# Stepwise changes to a minibinder for a Calditrichota phosphatase domain protein

The target is a phosphotyrosine protein phosphatase I domain-containing protein from Calditrichota.

Target sequence: MSKRKMVAFVSDRNMCRSLIAEAYLKRHGRDAFEAISFGLQPNRIHYLVHEVLSERGFNLNYYFSKRYEVVERQPFEILVAMHPSLQDKLPQIPYEYHLEVWNFEDPTLKDLPEAEMKKEIEQLADAIEAEVKNFIQKHRAVA

Starting minibinder: DFDLFRRLMNSDDLEVRDRVFYFAIGAMREIDEIAERGEEPMTDEDVDELFLLMLDQFVKQQGLN

Co-folded model of the target and the binder:
């Protein structure tokens, strides 16, 4: 019966950071939140992100990279930008929402050996999980 | 089956791909609502089974392969 707050996560490509955040909010905040994500220039989910999330028990069949127009019919109350650089690039959104800005870099854009990149994705996922738990406490019920 | 879903999501036809994305988002929200109403939690297998039933119905209605 209680209404859940719709939260959207945005990153540039929706292949790493915003998908990880969506996954963890769905895992930890399901009682109070719904989660979606999108990218400004979406790309396919990165294969090492897929691997890390699979190893952590997420069902990746239900996660995909998508542009805002795919999710525009799901009005969100809170938009989380995964990096400050995204603020000036957001699409026009025809309703009011609360913007929250996080500061996560995307390790998949680095020139790293596969094993090192996977370790950075694991560390990123841990950091995003912690931030999601803070987010839930901050915004649960009323904000 | 999930192989069909993945193929449709990767379609070169952007209109087909967008319709599949809209379907997937709506289907998962519906499954979440069903799980919220139930007295017992849905297993991952229960979720998969229901999603694939919804996908099969969507594919038939849309004339997709």
């Amino acid at each position: 019966m209680s209404k859940r707050k719709m939260v959207a996560f945005v990153s540039d490509r929706n292949m790493c950071r915003s998908l990880i955040a969506e996954a963890y909010l769905k895992r930890h905040g399901r009682d109070a939140f719904e989660a979606i994500s999108f990218g400004l220039q979406p790309n396919r989910i990165h294969y090492l992100v897929h691997e890390v999330l699979s190893e952590r028990g997420f069902n990746l069949n239900y996660y995909f990279s998508k542009r805002y127009e795919v999710v525009e019919r799901q009005p969100f109350e809170i938009l989380v930008a995964m990096h400050p650089s995204l603020q000036d690039k957001l699409p026009q959104i025809p309703y009011e929402y609360h913007l929250e800005v996080w500061n996560f870099e995307d390790p998949t854009l680095k020139d790293l050996p596969e094993a090192e990149m996977k370790k950075e994705i694991e560390q990123l996922a841990d950091a995003i999980e912690a931030e999601v738990k803070n987010f839930i406490q901050k915004h649960r019920a009323v904000a | 089956d999930f192989d069909l879903f993945r193929r449709l999501m990767n379609s070169d036809d952007l209109e087909v791909r967008d319709r599949v994305f809209y379907f997937a988002i709506g289907a998962m929200r519906e499954i979440d609502e069903i799980a919220e109403r139930g007295e017992e939690p849905m297993t991952d297998e229960d979720v998969d089974e229901l999603f694939l039933l919804m996908l099969d119905q969507f594919v038939k209605q849309q004339g997709l392969n």

Every structure and every shift in binding described here is computed, not measured.

## Step 1: Positions 1, 24 and 25

The changes are D to G at position 1, A to S at position 24 and I to P at position 25. With the starting design as the current lead, the predicted outcome is a loss. Neither binder can be placed reliably on the target, so contacts offer no explanation. Position 1 is in a loop and the others are in helix 2, which proline may disrupt.

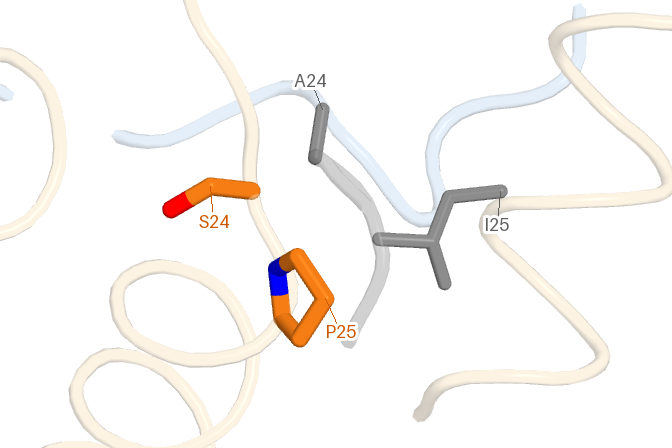
I to P at position 25 and A to S at position 24, with the old binder laid onto the new pose (old side chains gray, new ones orange, and target residues, when near enough to draw, blue). Each close-up shows one of several predicted models, with close polar atoms joined by dashes; some don't hold up in repeat predictions, and the text doesn't count them.

## Step 2: Position 25

Status of I to M at position 25: predicted affinity is retained from the current lead. This helix 2 side chain stays hydrophobic while becoming unbranched and more flexible, but the binder still finds no definite site.

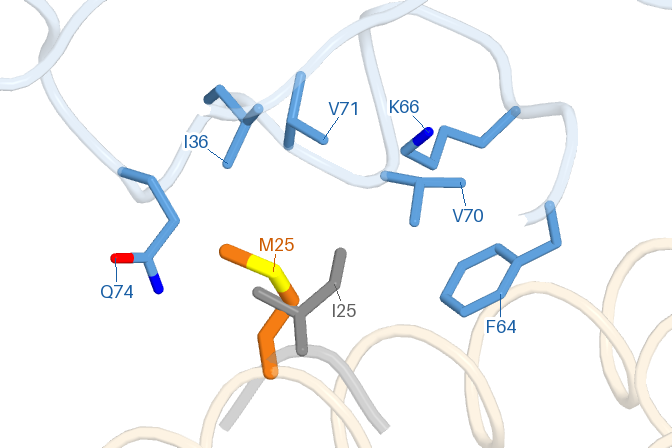
I to M at position 25, with target residues including V70, V71 and Q74.

## Step 3: Position 51

Judged against the current lead, F to S at position 51 leaves the modelled hold neither firmer nor looser. Helix 3 loses an aromatic ring, but with both placements uncertain, this says little about the ring's value at an interface.

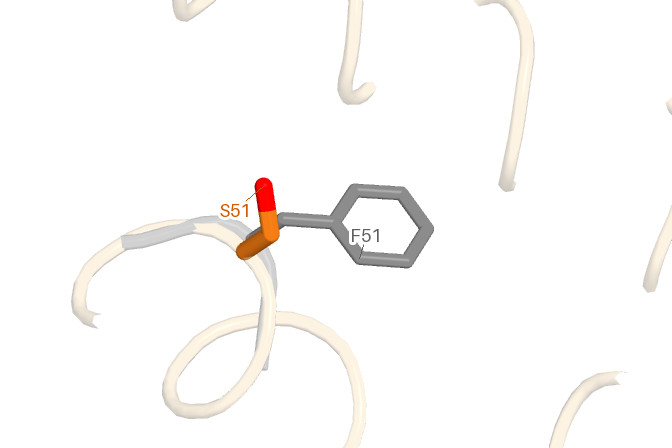
F to S at position 51, with the old binder laid onto the new pose.

## Step 4: Position 6

The predicted outcome for R to N at position 6, compared with the current lead, is a loss. A short amide replaces a long, positive side chain in helix 1. Neither version docks convincingly, leaving the cause open.

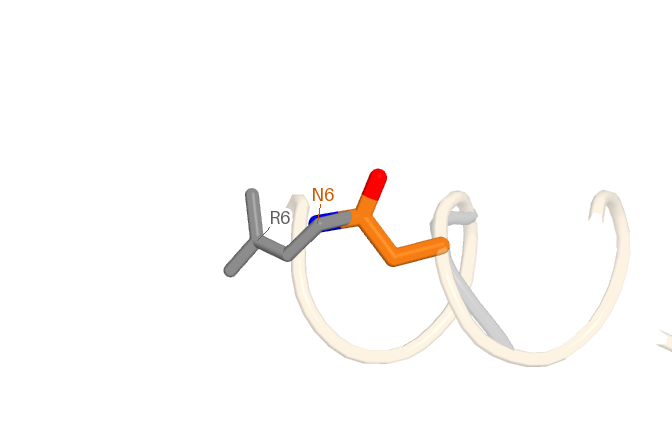
R to N at position 6, with the old binder superimposed on the new pose.

## Step 5: Position 32

Status of D to N at position 32: computed affinity is diminished versus the current lead. Helix 2 loses a negative charge with little change in shape. The charge may therefore matter, though there are no dependable contacts to confirm it.

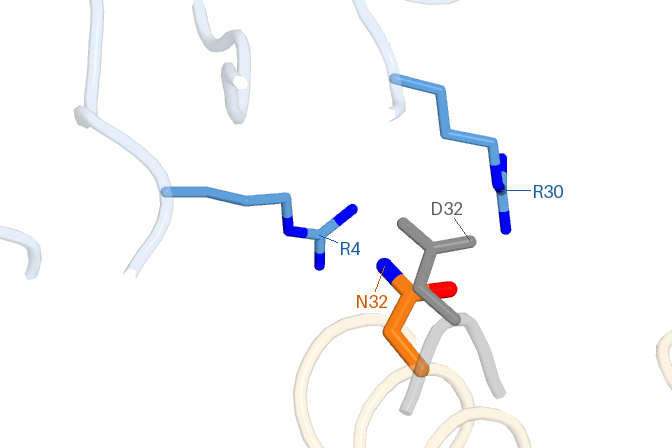
D to N at position 32, with target R4 and R30.

## Step 6: Positions 16, 18 and 62

With V to T at position 16, D to K at position 18 and Q to E at position 62, the predicted hold is about as firm as the current lead's. Polarity and charge shift on helices 2 and 3, yet the binder's location stays unresolved.

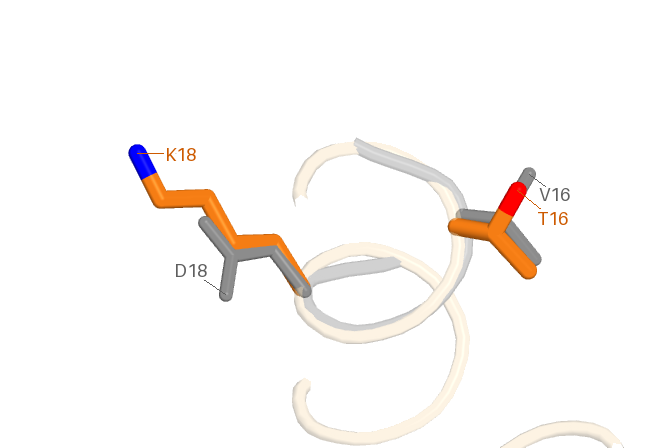
D to K at position 18 and V to T at position 16, with the old binder laid onto the new pose.

## Step 7: Position 29

For R to K at position 29, the computed outcome against the current lead is a wash. Lysine preserves the positive charge on helix 2, and neither version settles on the target.

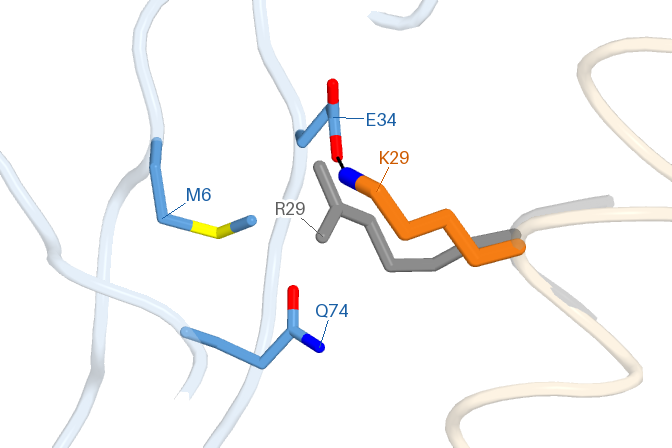
R to K at position 29, with target M6, E34 and Q74.

## Step 8: Positions 29, 32 and 51

Status of R to H at position 29, D to N at position 32 and F to W at position 51: predicted affinity falls below the current lead's. There is no trustworthy placement to interpret. Binder N32 is unfavorable alone in step 5 and may contribute again, while the effects of the histidine and the bulkier helix 3 ring cannot be separated.

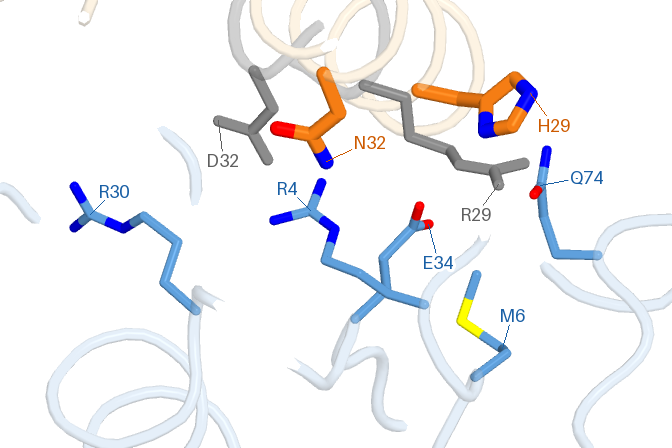
R to H at position 29 and D to N at position 32, with target residues including R30, E34 and Q74.

## Step 9: Positions 2, 9 and 22

Judged against the current lead, F to M at position 2, M to L at position 9 and Y to T at position 22 leave the expected hold much the same. Helices 1 and 2 each lose an aromatic ring, and docking remains uncertain. Opposing effects could be cancelling out.

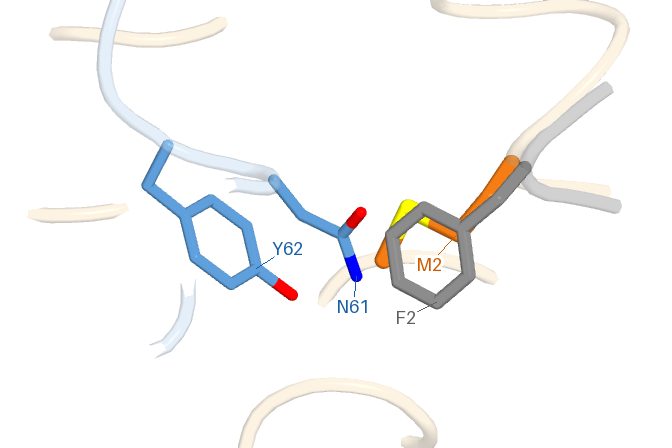
F to M at position 2, with target N61 and Y62.

## Step 10: Position 28

The predicted outcome for M to L at position 28, relative to the current lead, is a wash. This variant can be placed, with L28 of helix 2 resting against target Y62. Leucine suits an aromatic neighbor, but the contact brings no clear advantage and the change is not kept.

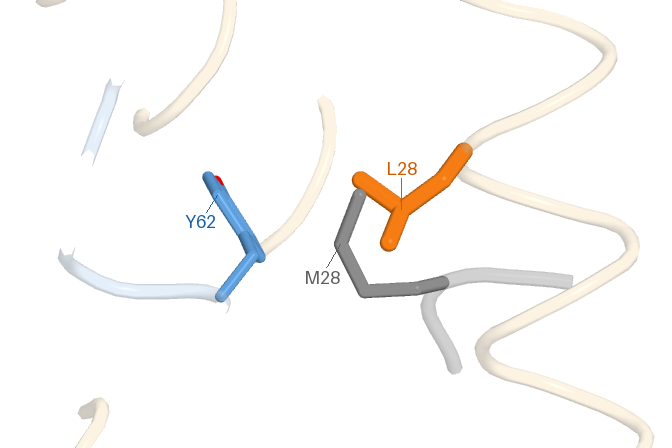
M to L at position 28, with target Y62.

## Step 11: Position 25

Status of I to K at position 25: modelled affinity stays level with the current lead's. The lysine only grazes target Q74 and forms no salt bridge, which may be why it adds little. The starting design remains the current lead.

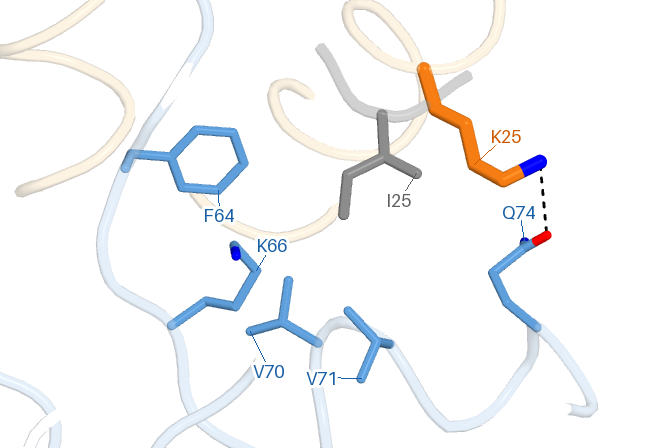
I to K at position 25, with target residues including K66, V71 and Q74.

## Step 12: Positions 2, 17 and 25

With F to M at position 2, R to Q at position 17 and I to M at position 25, the predicted hold is far firmer than the current lead's. The previously unplaced binder now has a defined site. M2 in helix 1 lies against target N61 and Y62, while in helix 2, Q17 meets target V70 and M25 meets target Q74.

Flexible methionines may fit these surfaces well, and glutamine removes a positive charge near a basic stretch of the target. No single change can take the credit here, although step 2 shows that M25 alone is insufficient. All three carry forward in the new lead.

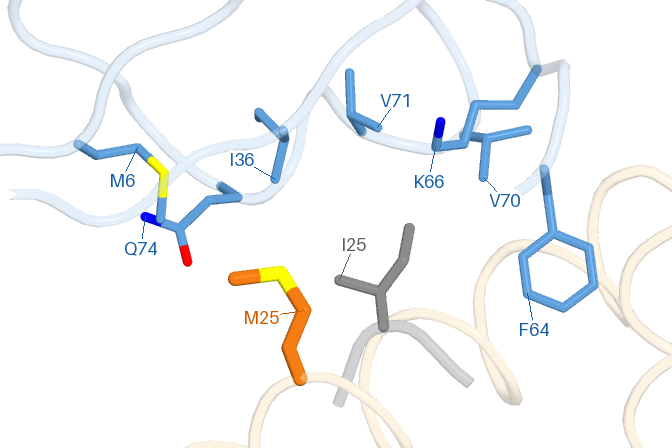
I to M at position 25, with target residues including I36, F64, V71 and Q74.

## Step 13: Positions 29, 33 and 36

For R to V at position 29, E to P at position 33 and E to D at position 36, the computed outcome against the current lead is a large loss. In the lead, binder R29 forms a salt bridge with target E34 and a hydrogen bond with target Q74. Binder E36 touches target M1, and binder E33 has no consistent partner. The variant loses its defined placement, plausibly because valine cannot replace those polar bonds and proline distorts helix 2.

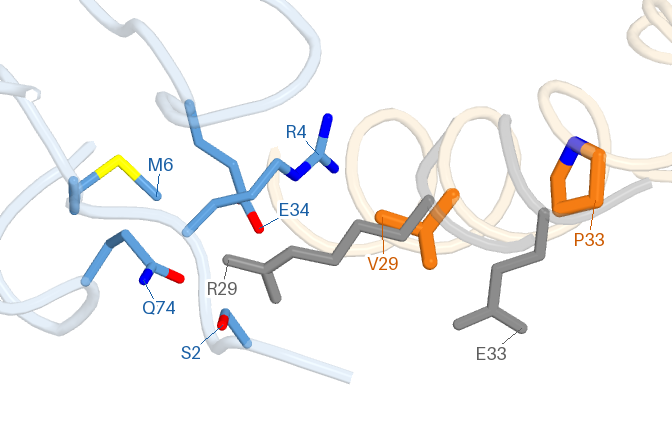
R to V at position 29 and E to P at position 33, with target residues including R4, E34 and Q74.

## Step 14: Positions 6, 9 and 18

Status of R to L at position 6, M to Y at position 9 and D to E at position 18: predicted affinity is diminished versus the current lead. Binder R6 hydrogen bonds to the backbone of target L60 and N61 and lies against target N61 and F64, whereas L6 merely brushes N61. Binder Y9 keeps the contact with target F64, and E18 keeps the salt bridge to target R73.

Elsewhere, binder L14 gains contact with target R67 and binder F21 with target I36 and F64, while binder F5 leaves target Y62. Losing the arginine's hydrogen bonds is a plausible cause of the decline, but it is not isolated.

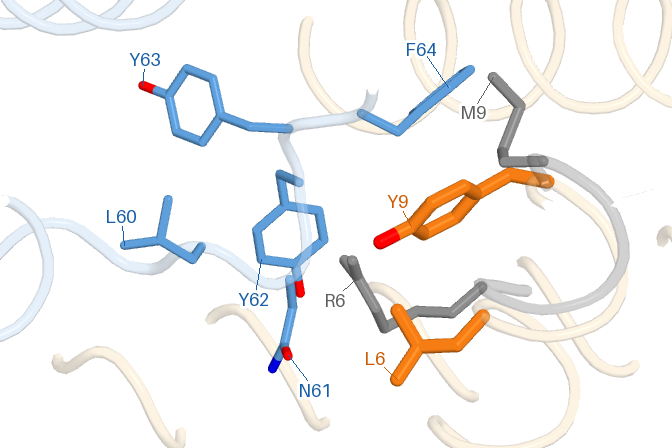
M to Y at position 9 and R to L at position 6, with target L60 through F64.

## Step 15: Positions 6, 9 and 47

Judged against the current lead, R to I at position 6, M to L at position 9 and V to I at position 47 give a far looser modelled hold. The binder no longer docks reliably. Isoleucine cannot supply the side-chain hydrogen bonds of binder R6. The other changes may disturb the fit where binder M9 meets target F64 and where V47 of helix 3 meets target Y62.

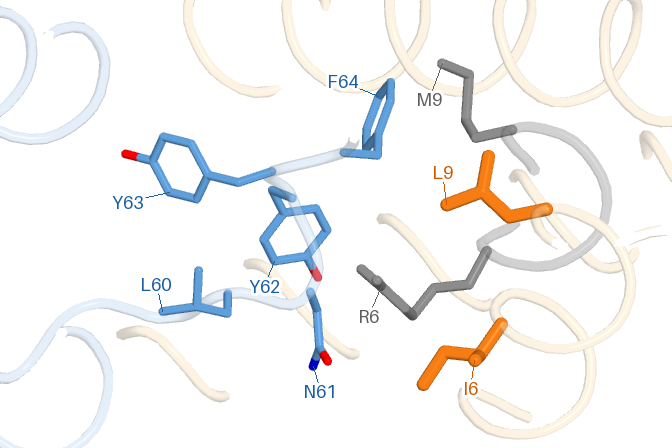
R to I at position 6 and M to L at position 9, with target L60 through F64.

## Step 16: Positions 2, 17 and 47

The predicted outcome for M to F at position 2, Q to R at position 17 and V to I at position 47 is a large loss against the current lead. In the lead, binder M2 and V47 both touch target Y62, and Q17 touches target V70. The variant has no clear placement. It undoes two changes from step 12 and shares I47 with step 15, so any of the three could contribute.

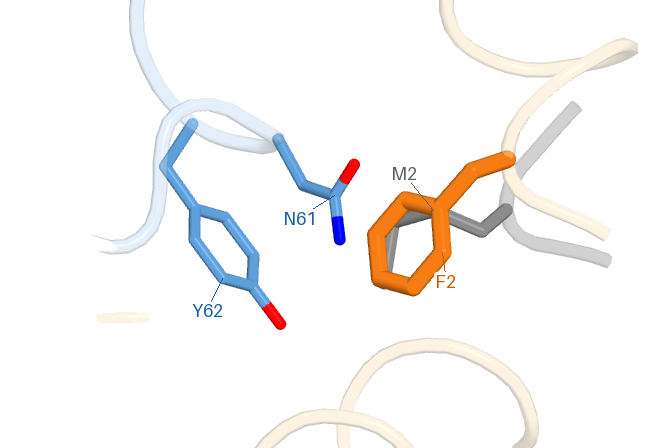
M to F at position 2, with target N61 and Y62.

## Step 17: Position 17

Status of Q to R at position 17: computed affinity drops far below the current lead's. This reversal alone leaves the binder without a settled site, so the lead depends on Q17 even with both methionines present. Glutamine rests on target V70, near target R67. A longer, positive arginine may be repelled or crowded there.

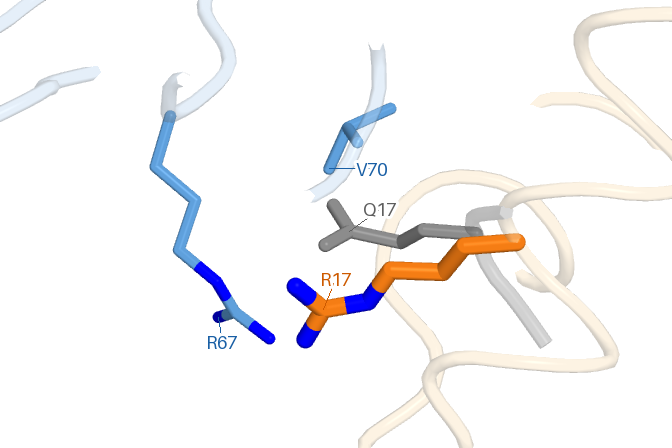
Q to R at position 17, with target R67 and V70.

## Step 18: Position 18

Judged against the current lead, D to Q at position 18 gives a firmer predicted hold. This helix 2 residue gives up its salt bridge with target R73, instead hydrogen bonding to the backbone of target E69 and leaning on target V70. New hydrogen bonds also join binder Y22 to the backbone of target E72, and binder D48 to target N61.

Glutamine reaches farther than aspartate and can donate a hydrogen bond, which may seat the helix better than the charge pair does. The change is kept.

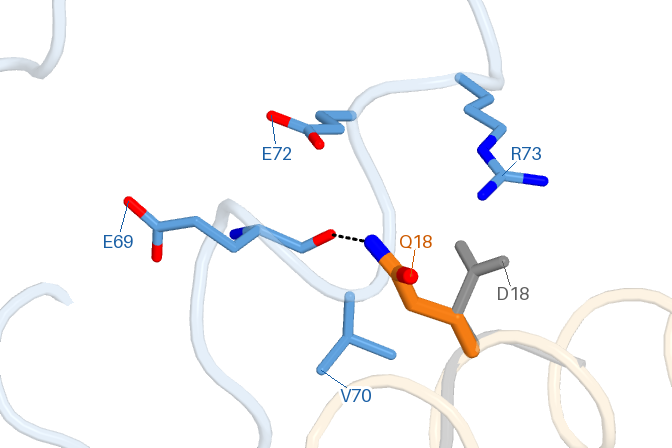
D to Q at position 18, with target E69, V70, E72 and R73.

## The resulting design

Best design overall: DMDLFRRLMNSDDLEVQQRVFYFAMGAMREIDEIAERGEEPMTDEDVDELFLLMLDQFVKQQGLN

It is predicted to bind far better than the start, with a confidently modelled interface. It carries F to M at position 2, R to Q at position 17, D to Q at position 18 and I to M at position 25.

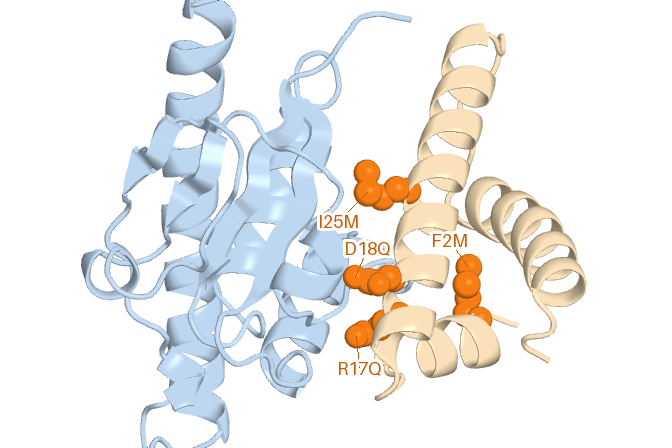
The final complex, with the target pale blue, the binder pale orange and the side chains that differ from the start as orange spheres.

## What this target wants from a binder

The predictions favor neutral amides facing target V70. Glutamine outperforms arginine at binder position 17 and aspartate at position 18, and both preferences rest on single changes. Nearby, binder L14 and F21 cover target V70, while binder Y22 hydrogen bonds to the target backbone from V70 to Q74.

Around target Y62 and F64, the modelled interface uses hydrophobic side chains: binder F5, M9, M28, V47 and F51. Flexible binder M2 and M25 rest on target N61 and Q74 respectively, though their individual benefits are unproven.

The favored design surrounds this packing with polar partners. Binder R6 hydrogen bonds to target N61, and binder D48 to target N59, N61 and Y62. Salt bridges join binder R29 to target E34 and binder D32 to target R30.

The predictions argue most clearly against arginine at position 17, and also against asparagine at position 6 or 32. On the weaker evidence of combined changes, they disfavor aliphatic residues at position 6, isoleucine at position 47 and proline within helix 2.